# Reshaping an Antibody Surface Around a Bacterial Helix

An arginine on an exposed helix was the most distinctive feature of this site: a long, positively charged side chain, reached by both chains of the antibody. It belongs to the target, an HPr domain-containing protein from Eubacteriales. Every structure and every outcome described here was computed; none was measured in a laboratory.

The target sequence was: MQSFKFIVKDPVGFHARPVSKLVQEALAFQSNITLKFFDTSVNLKSIFSVLALAVPTNSQIEIIVDGIDEASAIDHLKKILESL

The starting antibody, given as its two variable domains, was: VH: EVKLHQSGAELVNPGASVKISCKAPGYNFTGQFAEWVKQRPGHGLEWIGEIFEVLGLTNYNEKFKDKATFTADTSSNTAYMQLSSLTSDDSAVYYCAKLFFRYWGQGTTVTVSS VL: DIELTQSPSSMYASLGERVTITCKASQDVSFLLNWFQQKPGKSPKTLIYHADKLLDGVPSRFSGSGSGQDYSLIISSLEFEDMGIYYCLQIHRYPDTFGGGTKLELK

The two are predicted to dock like this:
Amino acid sequence: MQSFKFIVKDPVGFHARPVSKLVQEALAFQSNITLKFFDTSVNLKSIFSVLALAVPTNSQIEIIVDGIDEASAIDHLKKILESL
Amino acid sequence: EVKLHQSGAELVNPGASVKISCKAPGYNFTGQFAEWVKQRPGHGLEWIGEIFEVLGLTNYNEKFKDKATFTADTSSNTAYMQLSSLTSDDSAVYYCAKLFFRYWGQGTTVTVSS
Amino acid sequence: DIELTQSPSSMYASLGERVTITCKASQDVSFLLNWFQQKPGKSPKTLIYHADKLLDGVPSRFSGSGSGQDYSLIISSLEFEDMGIYYCLQIHRYPDTFGGGTKLELK
Repeated sequence: MQSFKFIVKDPVGFHARPVSKLVQEALAFQSNITLKFFDTSVNLKSIFSVLALAVPTNSQIEIIVDGIDEASAIDHLKKILESL
Repeated sequence: EVKLHQSGAELVNPGASVKISCKAPGYNFTGQFAEWVKQRPGHGLEWIGEIFEVLGLTNYNEKFKDKATFTADTSSNTAYMQLSSLTSDDSAVYYCAKLFFRYWGQGTTVTVSS
Repeated sequence: DIELTQSPSSMYASLGERVTITCKASQDVSFLLNWFQQKPGKSPKTLIYHADKLLDGVPSRFSGSGSGQDYSLIISSLEFEDMGIYYCLQIHRYPDTFGGGTKLELK
């Protein structure tokens, strides 16, 4: 199990386009991937669950990855999030 | 292998409208955008815009927002683009794409007669 | 709008040659750059996404590199089937924009 924290940069927050890009990349991995925002945790592979969080700009999130491919998933998801 | 299928070629009169379909049978694209692109000789490729199919949310290139209208039918997994008030400048090949341009449709040729 | 400038606009290359095509963006595109190939009369075929990720089913002789404003597509050993036009595409900022293309011809 590995995790990292990230501050959402998109000025509108986690709206449909950035969330769709992130979820699509997460679906490529076998690991369980959790997005945590305050006390709420959702499956990062669930587009509607992630959109429902309505994460605002400049908010901190945590990505938690647990599985056989967790190291490569962490590296990839960090890069994706920084590109958004 | 994701395979996108677009509706067939259109020959239309000036001032008419045309509606192009884009379908990805056998694939679940929940939470996906459908992208639309115009290609003409001498003008390269131009992004027309996109639709978030499941919620019907659209983003248009400002150049095309009075020309193109996007819709989607999630029950049939089909995205649509309607082009209105057609002129000779609208004669082109139109592509759909999904997964942020990882996969492309075969293209739909629209020819606006003189 | 982010302008993508490809170089060269056209080139001749021999079978087995290493080919490099570049794409320069007018602004940072933060790795959100794709490369695709289009053969005459055919639809586009994406080769590389997110600057350096090879799409499944694309031959390993294709690779991508770059960051910020400067990106490259590399064909390590040119094959006959690689003839066509290569485009870059950025999806970082609206509107999405395309390079002008690089026509690759044998010999």

Numbering is sequential along each chain. Binder residues carry the prefix H: (heavy chain) or L: (light chain); residues without a prefix belong to the target.

The arginine is Arg17. In the starting model it formed salt bridges with H:Glu50 and L:Asp96, and it also lay against H:Phe33, H:Phe100 and L:Tyr94. Around it, the heavy chain covered Ala16, Ser20, Lys21 and Gln24 and reached out to Ile47, Phe48 and Leu51. The light chain sat over a second helix, near His76, Ile80 and Ser83. Each variant below was built from the baseline, meaning the best design so far, and compared with it.

## 1. L:Asp96→Ala

The interface with the target after the L:Asp96→Ala substitution was predicted to be much less stable, so the starting design remained the baseline. L:Asp96 sits in CDR-L3, where its negative charge formed a salt bridge with Arg17. Alanine has no charge and only a very short side chain. The modelling did not settle on a dependable arrangement for this variant, so its new contacts cannot be read. Loss of the charge pairing with Arg17 is the likely reason.

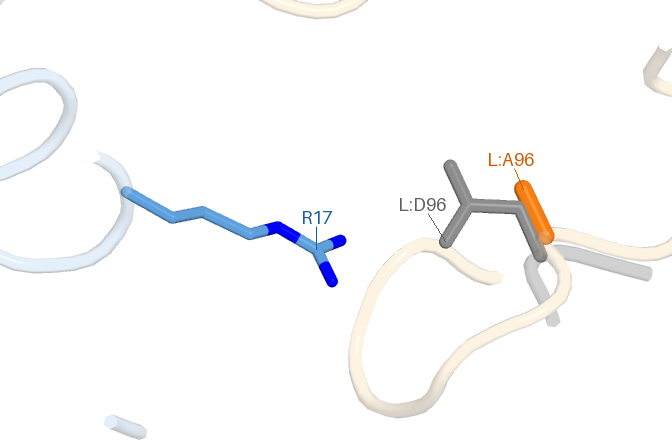
Close-up of L:Asp96→Ala beside target residue Arg17, with the old side chain in gray, the new one in orange and the target's residue in blue. Dashes in these pictures mark polar contacts in a single prediction; the text goes by what most predictions agree on, which may be fewer bonds.

## 2. H:Glu50→Gly

Binding by the H:Glu50→Gly variant was predicted to trail far behind that of the baseline, which stayed unchanged. H:Glu50, in CDR-H2, both rested against Arg17 and formed a salt bridge with it. Glycine has no side chain with which to do either. Again no reliable pose emerged, so there were no replacement contacts to examine. The removal of an acid facing Arg17 plausibly explains the drop, although this substitution took away bulk as well as charge.

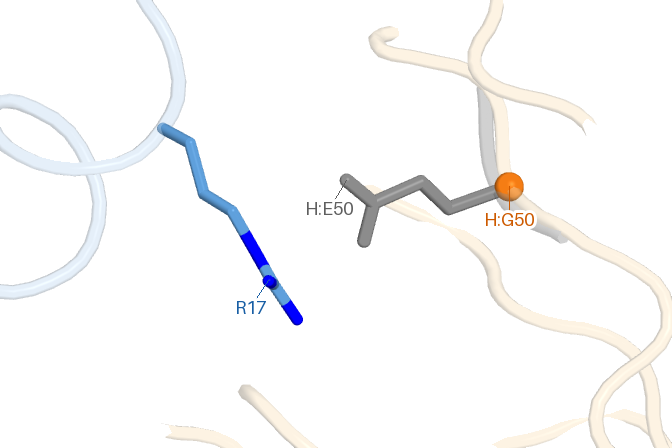
Close-up of H:Glu50→Gly, with the variant laid onto the earlier design's pose, beside target residue Arg17.

## 3. L:Tyr94→Leu

If L:Tyr94→Leu were engineered into this binder, the target would be expected to find it a tighter partner. This variant became the new baseline, and L:Leu94 was carried forward. Position 94 lies in CDR-L3, and both the tyrosine and the leucine packed against Arg17. The differences arose nearby: the backbone of L:Ile91 gained a hydrogen bond to Arg17, and L:His50 came to rest on Glu25, while L:Lys53 lost its contact with His76. The smaller leucine may have let the neighboring loop settle closer to Arg17.

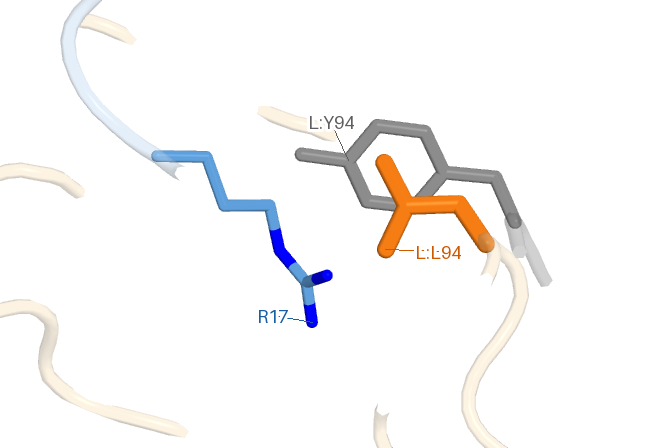
Close-up of L:Tyr94→Leu beside target residue Arg17.

## 4. L:Leu32→Trp

The L:Leu32→Trp variant bound the target far better, probably, and it became the baseline with L:Trp32 and L:Leu94 together. L:Leu32, in CDR-L1, had touched only Ser83. The tryptophan spread across Lys21, Ile80, Ser83 and Leu84, and its side chain also hydrogen-bonded to both the backbone and the side chain of Ser83. Nearby, L:Ile91 gained packing on Lys21 and L:His50 exchanged Glu25 for Lys79, while L:His92 gave up its hydrogen bond to the backbone of Ser83. A large aromatic side chain that can also hydrogen-bond seems well suited to this mixed greasy and polar patch.

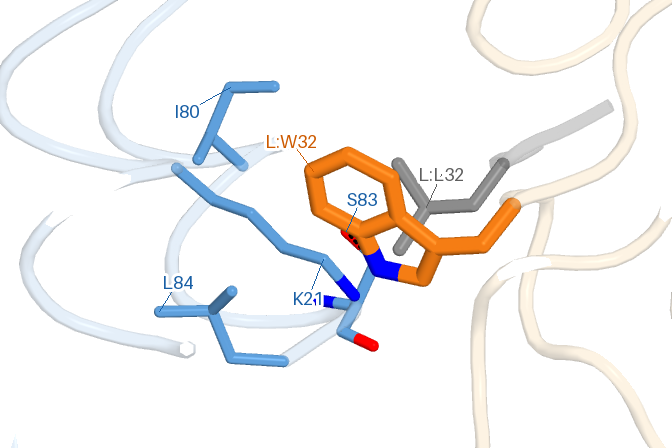
Close-up of L:Leu32→Trp with target residues Lys21, Ile80, Ser83 and Leu84.

## 5. H:Phe100→Tyr

It was H:Phe100→Tyr whose consequences were computed next: binding was predicted to worsen, and the baseline stood. H:Phe100, in CDR-H3, packed on Arg17, Ser20 and Lys21. The tyrosine kept all three contacts and added side-chain hydrogen bonds to Ser20 and to the backbone of Arg17. Elsewhere, H:Glu50 lost its packing on Arg17 and L:Ile91 lost its packing on Lys21, while L:Lys53 regained His76. The added hydroxyl may have disturbed these neighbors, but the contacts alone do not settle why the variant fell behind.

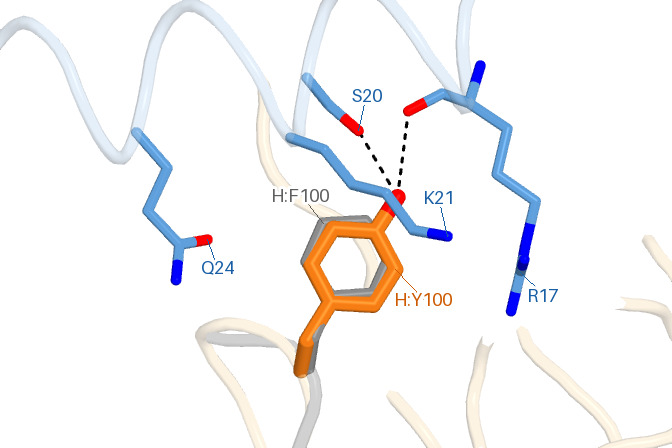
Close-up of H:Phe100→Tyr with target residues Arg17, Ser20, Lys21 and Gln24.

## 6. L:Ser30→Gln

The interface with the target after the L:Ser30→Gln substitution was plausibly as stable as before, so the baseline kept its serine. L:Ser30 lies in CDR-L1 and rested against Ser83. The longer glutamine did the same and gained no recorded contact from its extra reach. Both side chains are polar and uncharged, which fits the lack of a predicted change.

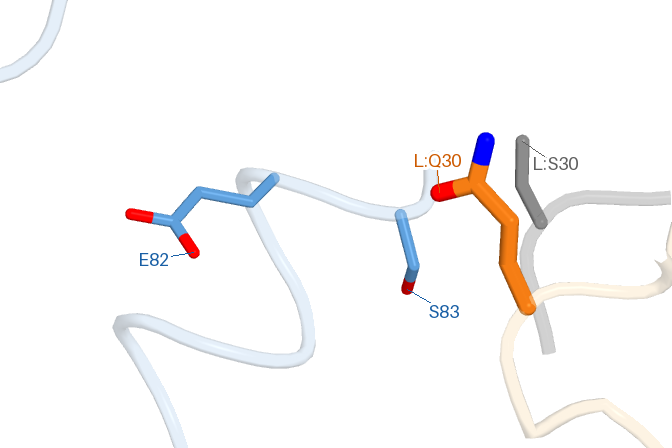
Close-up of L:Ser30→Gln with target residues Glu82 and Ser83.

## 7. H:Leu55→Asn

Binding by the H:Leu55→Asn variant was predicted to resemble that of the baseline, which was retained. H:Leu55, in CDR-H2, packed on Phe48, a natural match between two greasy side chains. The polar asparagine held no steady contact with the target. Since losing this contact carried no predicted cost, it probably contributed little to the baseline's binding.

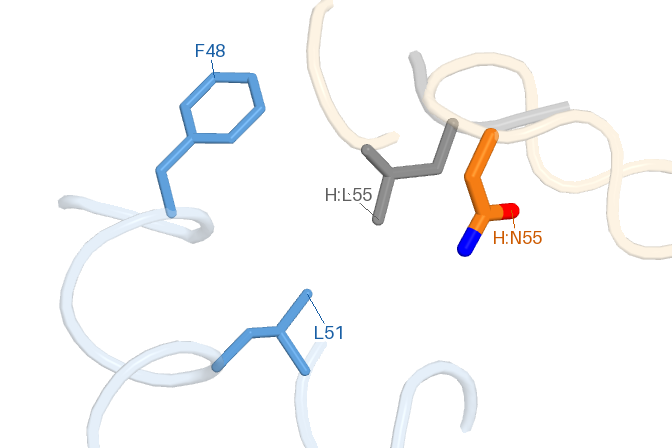
Close-up of H:Leu55→Asn with target residues Phe48 and Leu51.

## 8. H:Phe100→Leu

If H:Phe100→Leu were engineered into this binder, the target would be expected to find it a much looser partner. The baseline therefore kept H:Phe100. In place of the phenylalanine's packing on Arg17, Ser20 and Lys21, the leucine touched Lys21 and Gln24. L:Ile91 also lost its packing on Lys21. Leucine is greasy but lacks a flat aromatic ring, and it probably could not cover Arg17 and Ser20 as the phenylalanine had.

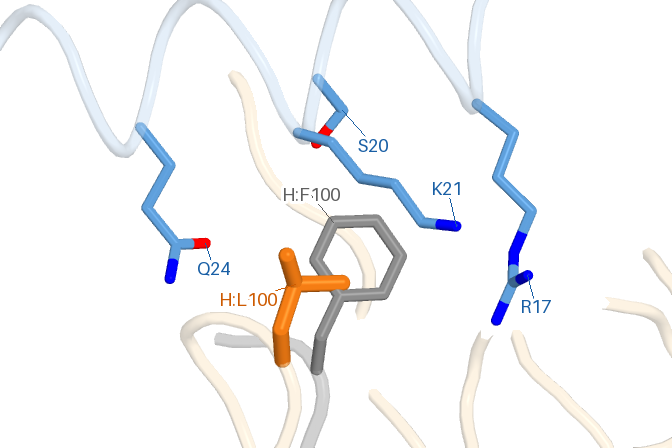
Close-up of H:Phe100→Leu with target residues Arg17, Ser20, Lys21 and Gln24.

## 9. H:Thr30→Trp

The H:Thr30→Trp variant bound the target about as well as the baseline, probably, and was not carried forward. H:Thr30, in CDR-H1, made only glancing contact with Ile47. The much larger tryptophan packed on Phe48, pairing one aromatic side chain with another. That visible gain brought no predicted benefit, and the contacts do not show why.

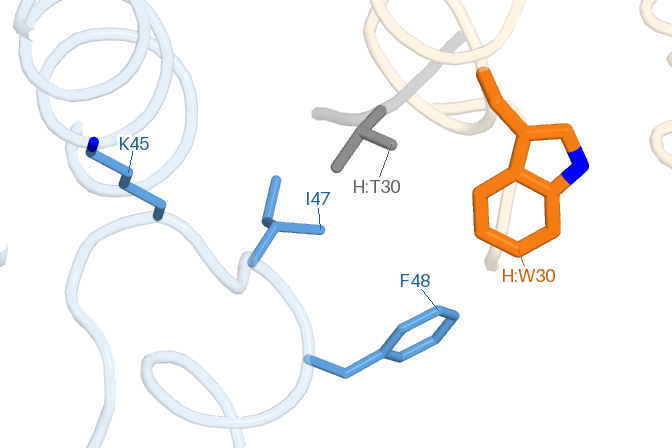
Close-up of H:Thr30→Trp with target residues Lys45, Ile47 and Phe48.

## 10. H:Leu99→Tyr

It was H:Leu99→Tyr whose consequences came next: binding was predicted to hold, with the baseline unchanged. H:Leu99, in CDR-H3, packed on Gln24 while its backbone hydrogen-bonded to the same residue. The tyrosine preserved both interactions. Because the hydrogen bond came from the backbone, it did not depend directly on the side chain, which may be why the exchange was tolerated.

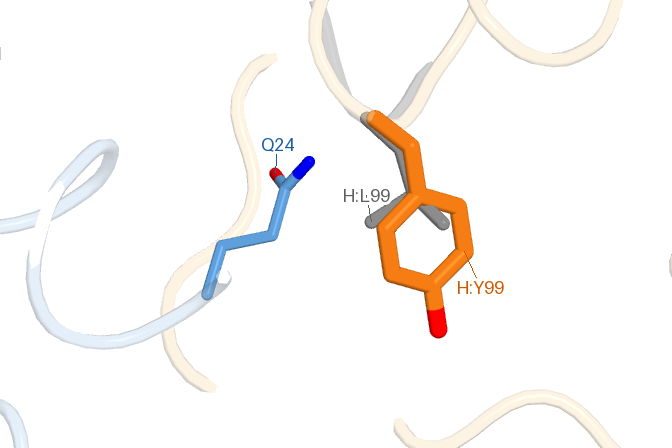
Close-up of H:Leu99→Tyr with target residue Gln24.

## 11. L:Ile91→Asp

The interface with the target after the L:Ile91→Asp substitution was plausibly as stable as before, and L:Ile91 stayed in the baseline. This CDR-L3 residue used its backbone to hydrogen-bond with Arg17 and Lys21, and its side chain packed on Lys21. The aspartate kept the backbone bonds and replaced the packing with a salt bridge to Lys21. L:Ser30 also gained a side-chain hydrogen bond to the backbone of Ser83. One favorable contact with Lys21 may simply have stood in for another.

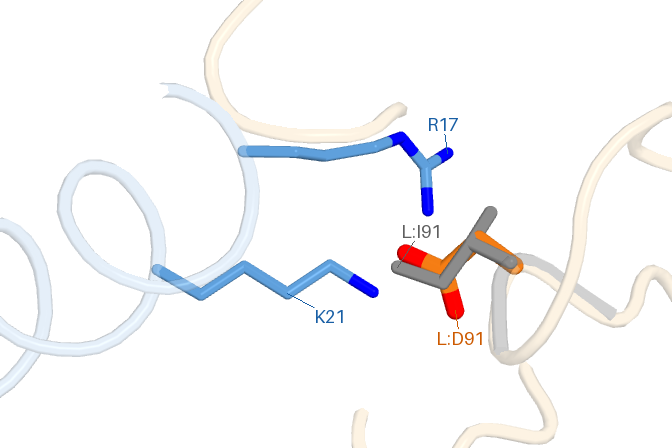
Close-up of L:Ile91→Asp with target residues Arg17 and Lys21.

## 12. H:Phe52→Leu

Binding by the H:Phe52→Leu variant was predicted to surpass that of the baseline. It became the new baseline, carrying H:Leu52, L:Trp32 and L:Leu94. H:Phe52, in CDR-H2, had packed on Ala16, Ile47 and Leu51; the leucine kept only Ile47. On the light chain, L:Ser30 gained a hydrogen bond to the backbone of Ser83, while L:His50 lost its packing on Lys79 and L:Asp52 lost a salt bridge with that lysine. The smaller side chain may have relieved crowding, but the list of contacts, shorter overall, does not explain the gain.

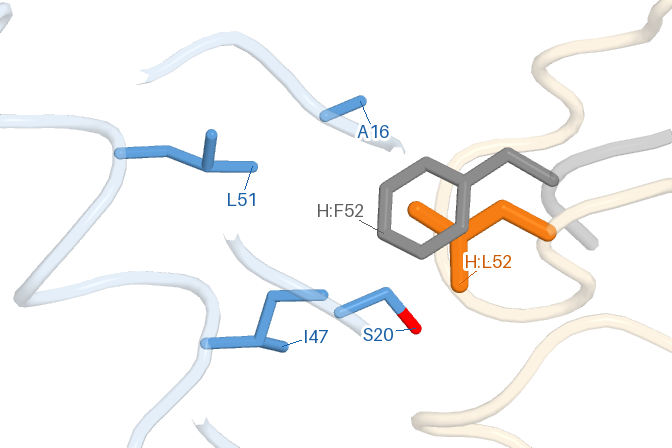
Close-up of H:Phe52→Leu with target residues Ala16, Ser20, Ile47 and Leu51.

## 13. H:Phe100→Ile

If H:Phe100→Ile were engineered into this binder, the target would be expected to find it a much looser partner. The baseline was kept. The isoleucine touched Lys21 and Gln24, losing the phenylalanine's packing on Arg17 and Ser20. A new salt bridge between H:Glu35 and Arg17 did not rescue the prediction. As with leucine at this position, a greasy side chain without an aromatic ring was probably a poor substitute.

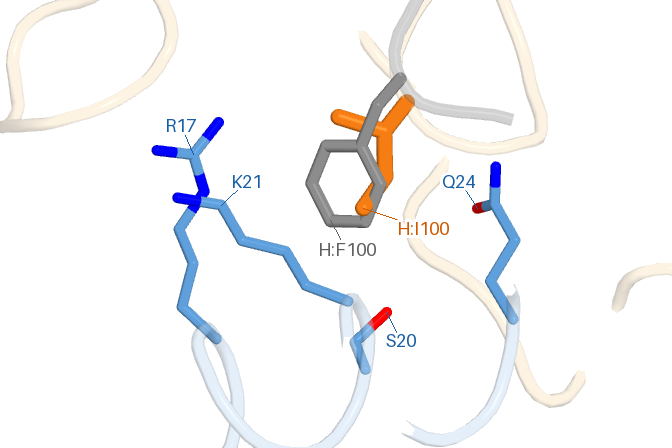
Close-up of H:Phe100→Ile with target residues Arg17, Ser20, Lys21 and Gln24.

## 14. L:Trp32→Leu

The L:Trp32→Leu variant bound the target worse, probably, so the baseline kept its tryptophan. This substitution restored the starting residue in the improved background. The leucine packed only on Ser83, giving up Lys21, Ile80, Leu84 and both side-chain hydrogen bonds. L:His50 also lost its contacts with Ile80 and Ser83, though it gained Glu25; L:Phe31 gained Lys79, and L:His92 replaced L:Ser30 in bonding to the backbone of Ser83. The loss of the tryptophan's broad, partly polar contact is the likeliest cause.

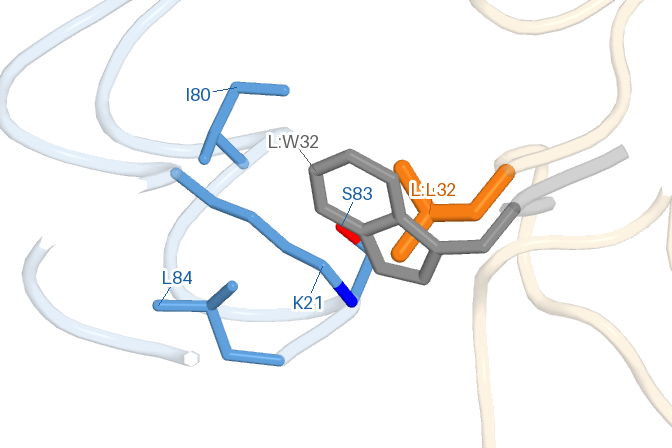
Close-up of L:Trp32→Leu with target residues Lys21, Ile80, Ser83 and Leu84.

## 15. H:Leu99→Met

It was H:Leu99→Met whose consequences were computed here: binding was predicted to hold, and the baseline stayed as it was. The methionine, like the leucine, packed on Gln24, and the backbone hydrogen bond to Gln24 remained. Both side chains are greasy and similar in size, which fits the unchanged prediction.

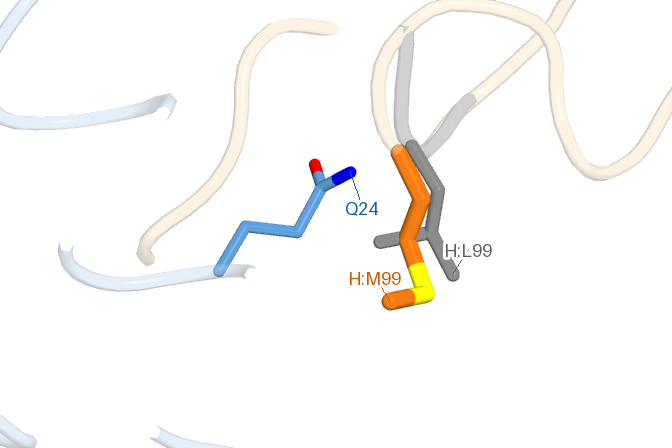
Close-up of H:Leu99→Met with target residue Gln24.

## The best design and its lessons

The overall best was the variant from section 12, which combined L:Tyr94→Leu, L:Leu32→Trp and H:Phe52→Leu. It was predicted to bind far better than the starting antibody.

The final sequence was: VH: EVKLHQSGAELVNPGASVKISCKAPGYNFTGQFAEWVKQRPGHGLEWIGEILEVLGLTNYNEKFKDKATFTADTSSNTAYMQLSSLTSDDSAVYYCAKLFFRYWGQGTTVTVSS VL: DIELTQSPSSMYASLGERVTITCKASQDVSFWLNWFQQKPGKSPKTLIYHADKLLDGVPSRFSGSGSGQDYSLIISSLEFEDMGIYYCLQIHRLPDTFGGGTKLELK

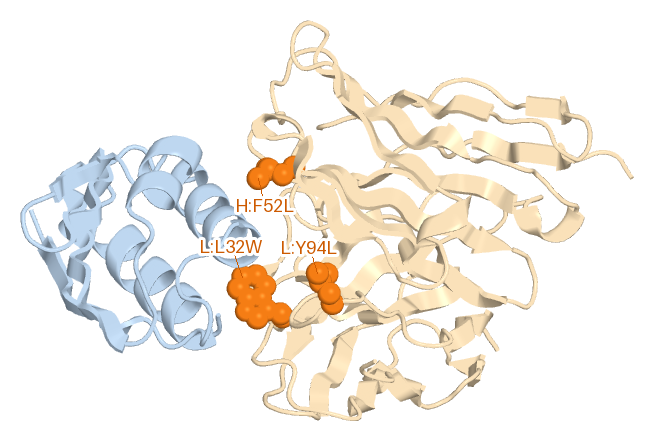
The whole final complex, with the target in pale blue, the binder in pale orange and the side chains that differ from the start shown as orange spheres.

The predictions favored, above all, negative charge facing Arg17. H:Glu50 and L:Asp96 both supplied it, and removing either was predicted to be very costly, though only glycine and alanine were tried. Beside them, H:100 called for phenylalanine: leucine and isoleucine fell far behind, and even tyrosine, with its extra hydrogen bonds, did worse.

At L:32 the predictions favored a broad aromatic side chain that could also hydrogen-bond around Ser83. Tryptophan outranked leucine in two different backgrounds. Leucine was preferred to tyrosine at L:94 and to phenylalanine at H:52, so larger was not always better, though the reason at H:52 remains unclear.

Other positions were predicted to be forgiving: H:30, H:55, H:99, L:30 and L:91 each accepted the changes tried there without a clear gain or loss. What the predictions advised against was stripping the acids from around Arg17, replacing the H:100 ring with a branched greasy side chain, or trusting a new contact to mean tighter binding.